Biochemist: The target is 2',3'-cyclic-nucleotide 3'-phosphodiesterase from Triparma.

Target sequence: MKLTYEFSGYTLWLDVLDEDNSIRNVMDGMEAEHNTAHIQRPHVTLVYGVPHTLESSLLSFRSLLPHFSSLKAKTLTPNGLICDTEIAGVNSGKMDMIWSEISLKASPAFTSTQRTIESIFDVTGNEEKKDGTEREDGEEWRPHLSLAYDEPGGGTLDLKSVVRHVSKEEGIWKDVKVKGVSLWDMNGTIEEWKMIEEVVF

Starting nanobody: DVQLQESGGGLVQAGGSLRLSCAASGSISDFFSVGWWRQAPGKEREFVARIIFNNYPELADSVKGRFTISIDSAENTLALQMNRLKPEDTAVYYCFAKQGSDYWGQGTQVTVSS

Computed backbone of the complex, before any changes:
Amino acid sequence: MKLTYEFSGYTLWLDVLDEDNSIRNVMDGMEAEHNTAHIQRPHVTLVYGVPHTLESSLLSFRSLLPHFSSLKAKTLTPNGLICDTEIAGVNSGKMDMIWSEISLKASPAFTSTQRTIESIFDVTGNEEKKDGTEREDGEEWRPHLSLAYDEPGGGTLDLKSVVRHVSKEEGIWKDVKVKGVSLWDMNGTIEEWKMIEEVVF
Amino acid sequence: DVQLQESGGGLVQAGGSLRLSCAASGSISDFFSVGWWRQAPGKEREFVARIIFNNYPELADSVKGRFTISIDSAENTLALQMNRLKPEDTAVYYCFAKQGSDYWGQGTQVTVSS
């Protein structure tokens, strides 16, 4: 079932290297089984939902190039498999959706770089991200690779199906390599997300 | 190259309990799966229990409710708690890990007497 939730703001993605298509295959398999929205790329959200203008987003993104470059040789390590069927959004009040993800661990150096990027990118808008649609428990960055999103009221996404699809793709449990960073306009539904600019390493 | 070392095997009376441990030379949380297989004399090696993706346990039907599998992250060990043991559980128990390649331990003997 396709998610009707509308996202907002400008977002930075870590674009992940998926040479054997293990991640894409899982995402496509879950999309086909559950009729969920198509996620455009395998990615890890670096900074979510900043209420920028397009111009301020581009200026900030381009100013961050030296910090993006320091991520080139770093990886993220899979740490668990999650499907949150009734807690997502209800516990925090920020999202009305079901999601599934591979949780990741980052080195202290990676996390420190992410904090620097976030403090620079999120400051340029003169606005605070407190609209109540996104939980701020993630103020401490919790890297994750989103696999699918589903409707809480009629969706079929569950951990059993996630395990089944991921189990077919052994390559998905490798350290995640970053191939670049991209700037996305995430206003609207998943199908409306647009890539604005990217840096490929 | 991953090295796996089992311990905790031995002789136990039926109805008793035994706890197996497996130490790995690499971080256990990094494996696609870690688990236990067993082989009784004259039989093929059979699946017992595993943890997939660091947090999803699976157990064979023959041991569900009697065996528990867990990871001790602080000690970097995989454990198999075996309760209400039966003579049919007598076998060599092998620690198994998968991360691209398959890795096997040397095995530890479990003997359950009546």

Structural biologist: Every structure and effect here comes from computational prediction, not measurement.

Biochemist: Numbering sequentially along each chain, what does N55D + P57T + K98L do to the nanobody?

Structural biologist: The predicted effect is negative. In the parent sequence, N55 in CDR2 hydrogen-bonds to the backbone of target L81, K98 in CDR3 forms a salt bridge with target E170, and P57 has no stable contact. Leucine cannot keep that charge pair, a plausible cost, though the mutant cannot be placed reliably.

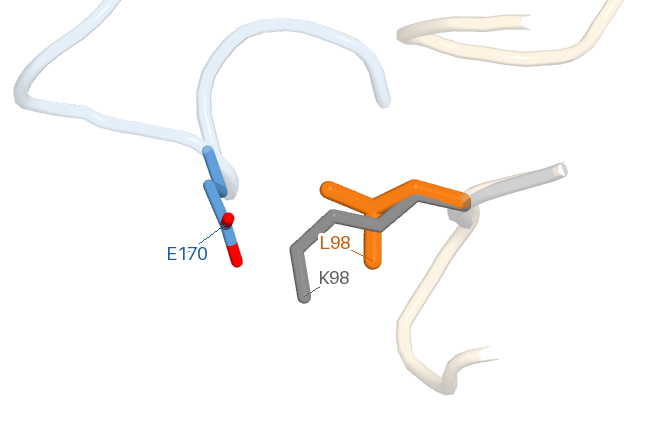
K98L overlaid on the parent pose near target E170, with the old side chain gray, the new one orange and target residues blue. The close-ups each come from a single predicted structure, whose polar contacts are dashed; the text counts only contacts that most of the models share.

Biochemist: What about V34I + N54R + N55D?

Structural biologist: This design has a negative predicted effect, and its pose is uncertain. Binder V34 in CDR1 makes no consistent contact, but N54 and N55 hydrogen-bond to the target strand's backbone at N79 and L81. Arginine may be too long there, and aspartate's side chain cannot donate a hydrogen bond.

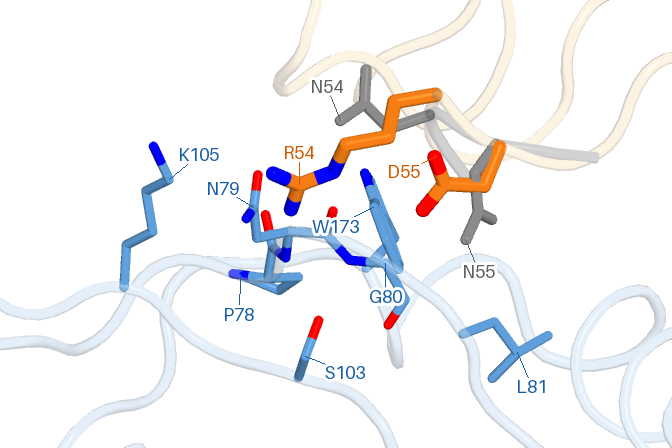
N54R + N55D overlaid on the parent pose beside target N79, G80 and L81.

Biochemist: And D30S + F53L?

Structural biologist: The prediction is negative. Binder D30 in CDR1 only grazes the target, whereas F53 in CDR2 rests against target L81, V163, V166 and W173. Leucine may underfill that hydrophobic patch, but no dependable pose shows this.

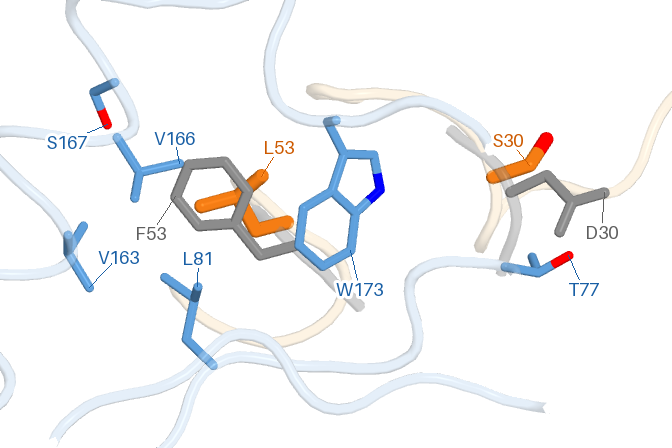
D30S + F53L with target T77, L81, V166 and W173.

Biochemist: How does F32Y + F53V fare?

Structural biologist: Its predicted effect is negative, with the new contacts unresolved. Binder F32 in CDR1 lies against target S167, E170 and W173. Tyrosine adds a hydroxyl to accommodate, while valine removes the ring at 53; either could be responsible.

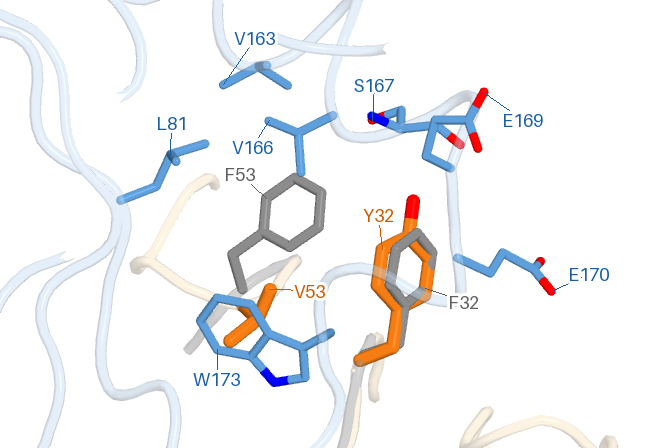
F32Y + F53V overlaid on the parent pose near target L81, S167, E170 and W173.

Biochemist: What happens with S29K + I52V + P57T?

Structural biologist: The predicted effect is positive, and this becomes the parent sequence. In CDR2, V52 settles against target V163, where I52 only brushed S167. K29 loses serine's faint contacts with target P78 and W173, and position 57 still has no steady partner.

Binder F32 gains target V166, F53 trades target V163 for P78 and G80, and F31 loses its backbone hydrogen bond to target W173. The smaller valine may let the loops reseat, but no mutation is isolated.

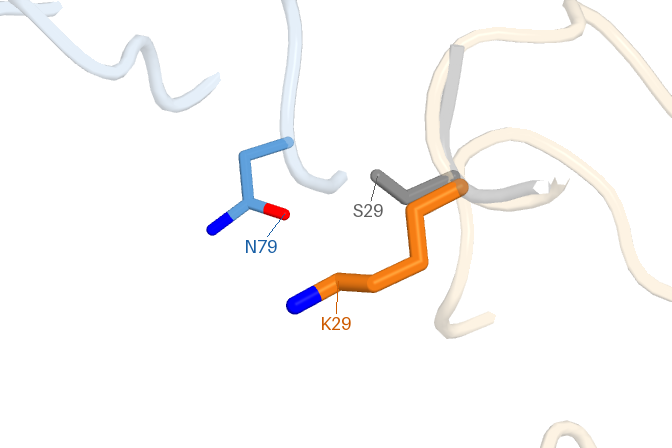
S29K with target N79.

Biochemist: What does N54S + N55M + K98N do?

Structural biologist: It has a strongly negative predicted effect and no trustworthy pose. Binder N54 only skims target N79 in the parent sequence, but N55 hydrogen-bonds to target L81 and K98 pairs with target E170. Methionine lacks the amide and asparagine the charge, so both polar anchors are probably lost.

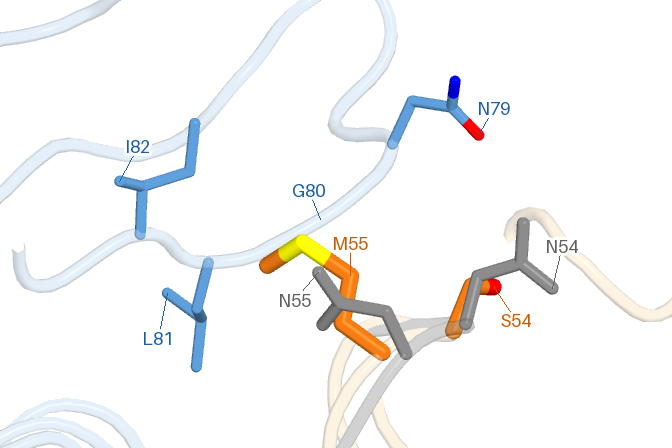
N54S + N55M overlaid on the parent pose along target N79 to I82.

Biochemist: And K29T + Q99R?

Structural biologist: Here the predicted effect is negative. Binder K29 has no lasting contact, while Q99 in CDR3 leans on target K174. The mutant's placement is uncertain, and these contacts do not explain the result.

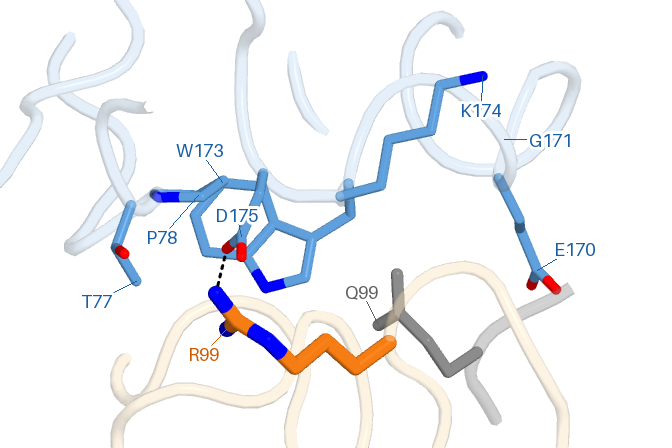
Q99R with target E170, W173, K174 and D175.

Biochemist: How about K29T + K98R + G100H?

Structural biologist: The prediction is strongly negative, without a clear binding geometry. Arginine keeps the charge at binder 98 but may meet target E170 less neatly. Histidine adds bulk where binder G100 just reaches target G171. Neither can be separated from K29T.

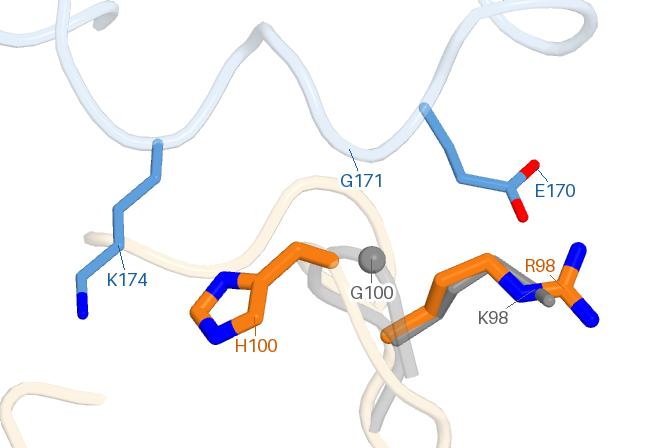
K98R + G100H overlaid on the parent pose near target E170, G171 and K174.

Biochemist: What comes of F32V + F53L + G100Q?

Structural biologist: A large negative effect is predicted. Both binder phenylalanines press on target V166 and W173, and F53 also reaches target P78, G80, L81 and I102. Smaller aliphatic side chains probably cover this surface poorly, although the new contacts are unknown and G100Q may contribute.

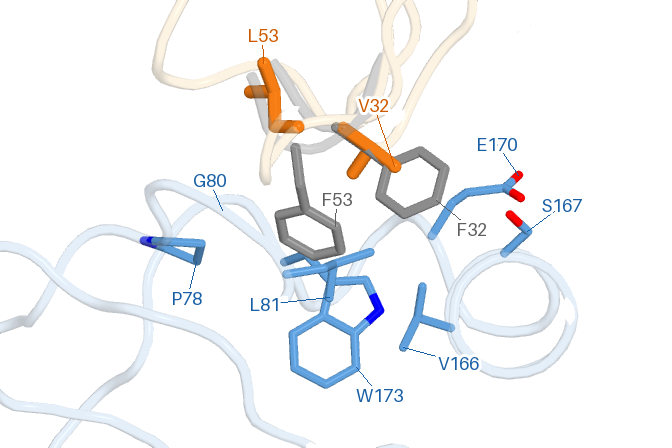
F32V + F53L overlaid on the parent pose against target L81, V166 and W173.

Biochemist: And F32W + Y56K?

Structural biologist: The computed effect is strongly negative, and no reliable pose emerges. Tryptophan may be too large for binder F32's place against the target helix. In CDR2, Y56 covers target L159 and V163, a nonpolar surface that probably suits lysine poorly.

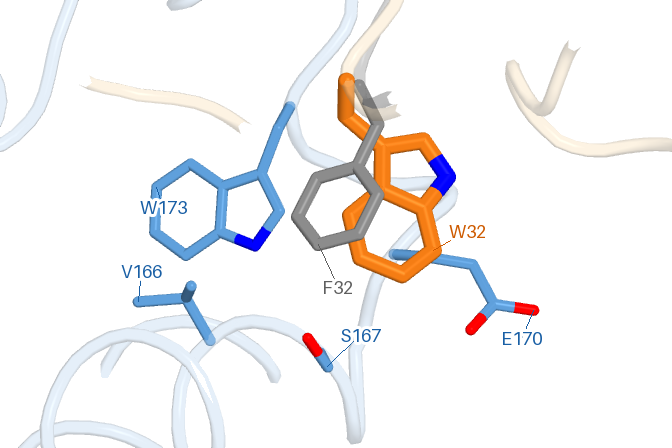
F32W overlaid on the parent pose beside target V166, S167, E170 and W173.

Biochemist: How does D30G + Q99R fare?

Structural biologist: The predicted effect is strongly positive, so both mutations join the parent sequence. Binder D30 only grazes target T77, whereas G30 makes a backbone hydrogen bond to target W173. R99 gives up glutamine's contact with target K174, and F53 exchanges target P78 for I172.

Glycine's flexibility may let CDR1 turn its backbone toward the tryptophan. Q99R also appears in the unfavorable design with K29T, which suggests that D30G matters, but neither mutation is tested alone.

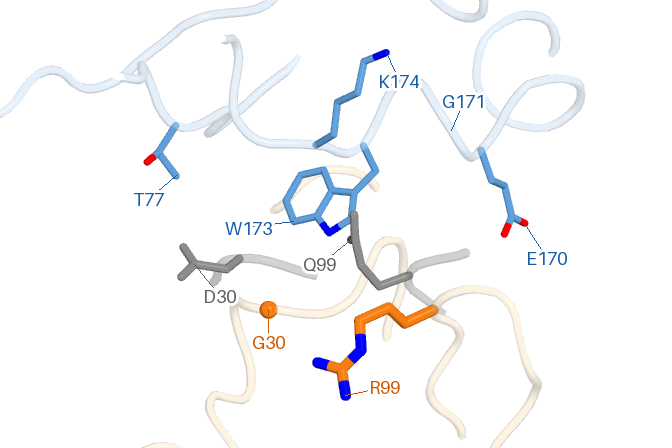
D30G + Q99R with target T77, W173 and K174.

Biochemist: What about G30F + F32L + N55I?

Structural biologist: That gives a large negative predicted effect and an unsettled pose. Phenylalanine at binder 30 could disturb the backbone bond to target W173. Leucine also removes the ring at 32, and isoleucine cannot reproduce N55's hydrogen bond to target L81.

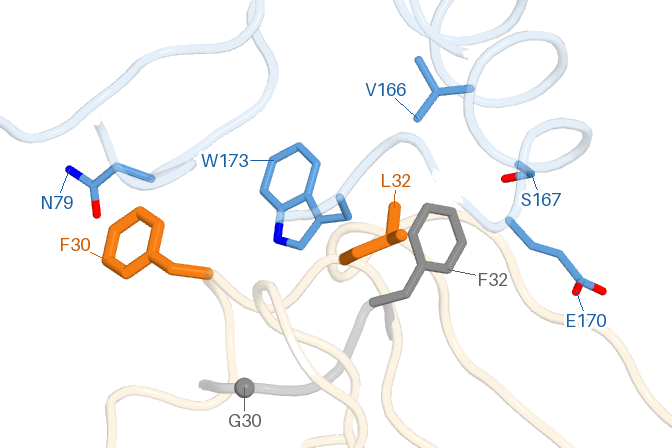
G30F + F32L with target N79, V166, E170 and W173.

Biochemist: And G30M + F32Y + K98G?

Structural biologist: The modelled effect is strongly negative. Glycine at binder 98 cannot form the salt bridge to target E170, and the other mutations enlarge two residues that meet target W173. Crowding is possible, but the mutant's geometry is too uncertain to tell.

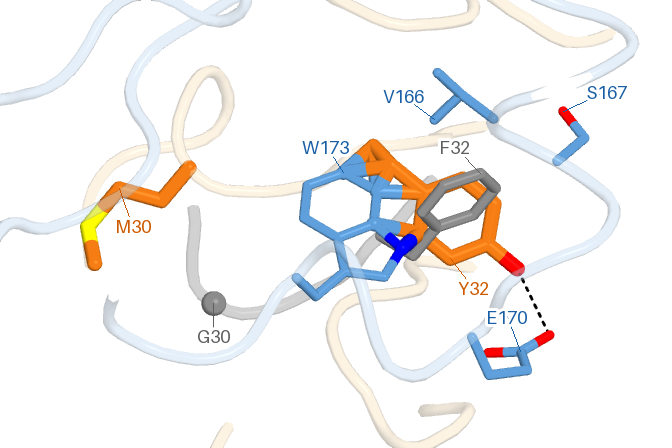
G30M + F32Y with target V166, S167, E170 and W173.

Biochemist: What does F32R + F53L + N55S do?

Structural biologist: Its predicted effect is strongly negative, with no credible placement. In the parent sequence, F53 nestles among target L81, I102, V166, I172 and W173, its backbone hydrogen-bonded to that of G80. Shrinking it and putting a charge at binder 32 probably disrupts this core, while serine at 55 may fall short of target L81.

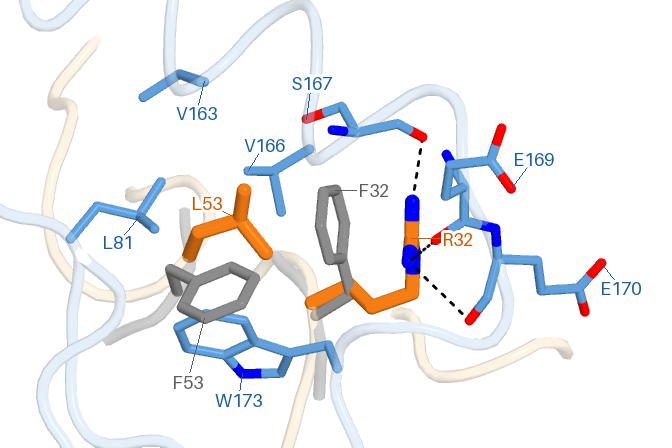
F32R + F53L with target L81, V166, E170 and W173.

Biochemist: How about K29E + F32L + Y56I?

Structural biologist: The prediction is strongly negative, leaving the new contacts undefined. The binder loses two rings along the target helix, including Y56 against target L159, K160 and V163, so packing may suffer. The charge also reverses at binder 29, which lightly touches target N79 and W173.

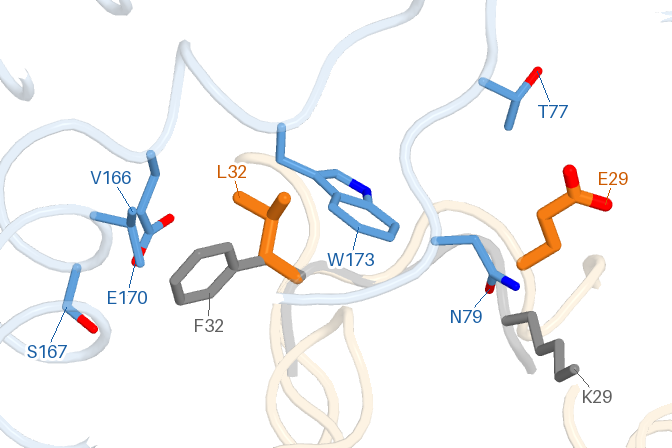
K29E + F32L overlaid on the parent pose near target N79, E170 and W173.

Biochemist: What happens with N55Y + Y56Q?

Structural biologist: A strongly negative effect is predicted. A bulky ring replaces the binder amide that bonds to target L81, and an amide replaces the ring covering target L159 and V163. Both seem mismatched, though there is no firm pose to check.

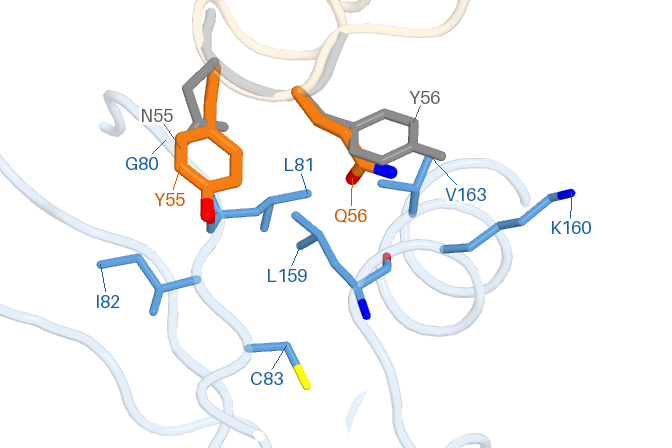
N55Y + Y56Q overlaid on the parent pose beside target G80, L81, L159 and V163.

Biochemist: And K29N + F32N?

Structural biologist: The predicted effect is large and negative, with the pose in doubt. Binder K29 is peripheral, so the likelier cause is a small polar residue replacing F32 against target V166 and W173, although the mutations are not separated.

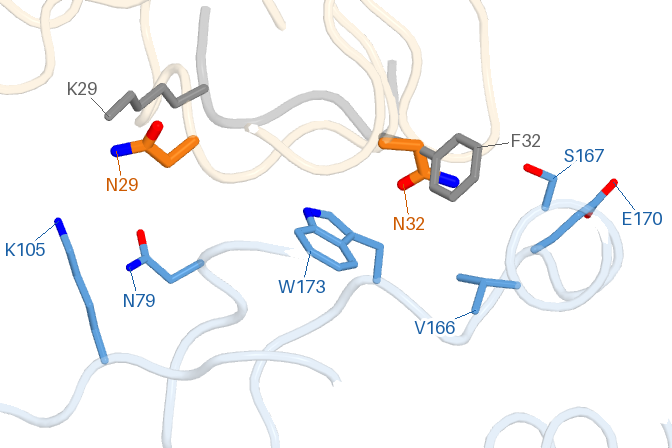
K29N + F32N with target N79, V166, E170 and W173.

Biochemist: Which design is best overall?

Structural biologist: The one carrying S29K + D30G + I52V + P57T + Q99R. Its predicted effect relative to the start is strongly positive, and its interface is modelled with moderate confidence.

Final sequence: DVQLQESGGGLVQAGGSLRLSCAASGSIKGFFSVGWWRQAPGKEREFVARIVFNNYTELADSVKGRFTISIDSAENTLALQMNRLKPEDTAVYYCFAKRGSDYWGQGTQVTVSS

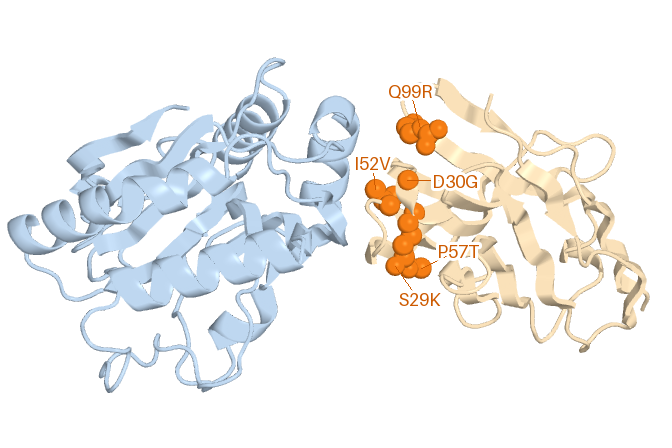
The final complex, with the target pale blue, the binder pale orange and side chains that differ from the start as orange spheres.

Biochemist: What does this target want from a binder?

Structural biologist: The predictions favor phenylalanines at binder 32 and 53 around target V166 and W173, with a compact V52 and an aromatic Y56 against target V163. Around that core, they favor asparagines at 54 and 55 for hydrogen bonds to target N79 and L81, lysine at 98 for target E170, and glycine at 30 for a backbone bond to target W173.

Because the mutations come in groups, these preferences are inferences. Still, the predictions argue against resizing the aromatic residues or making them more polar, replacing the asparagines or K98, and adding bulk at binder 30 or 100.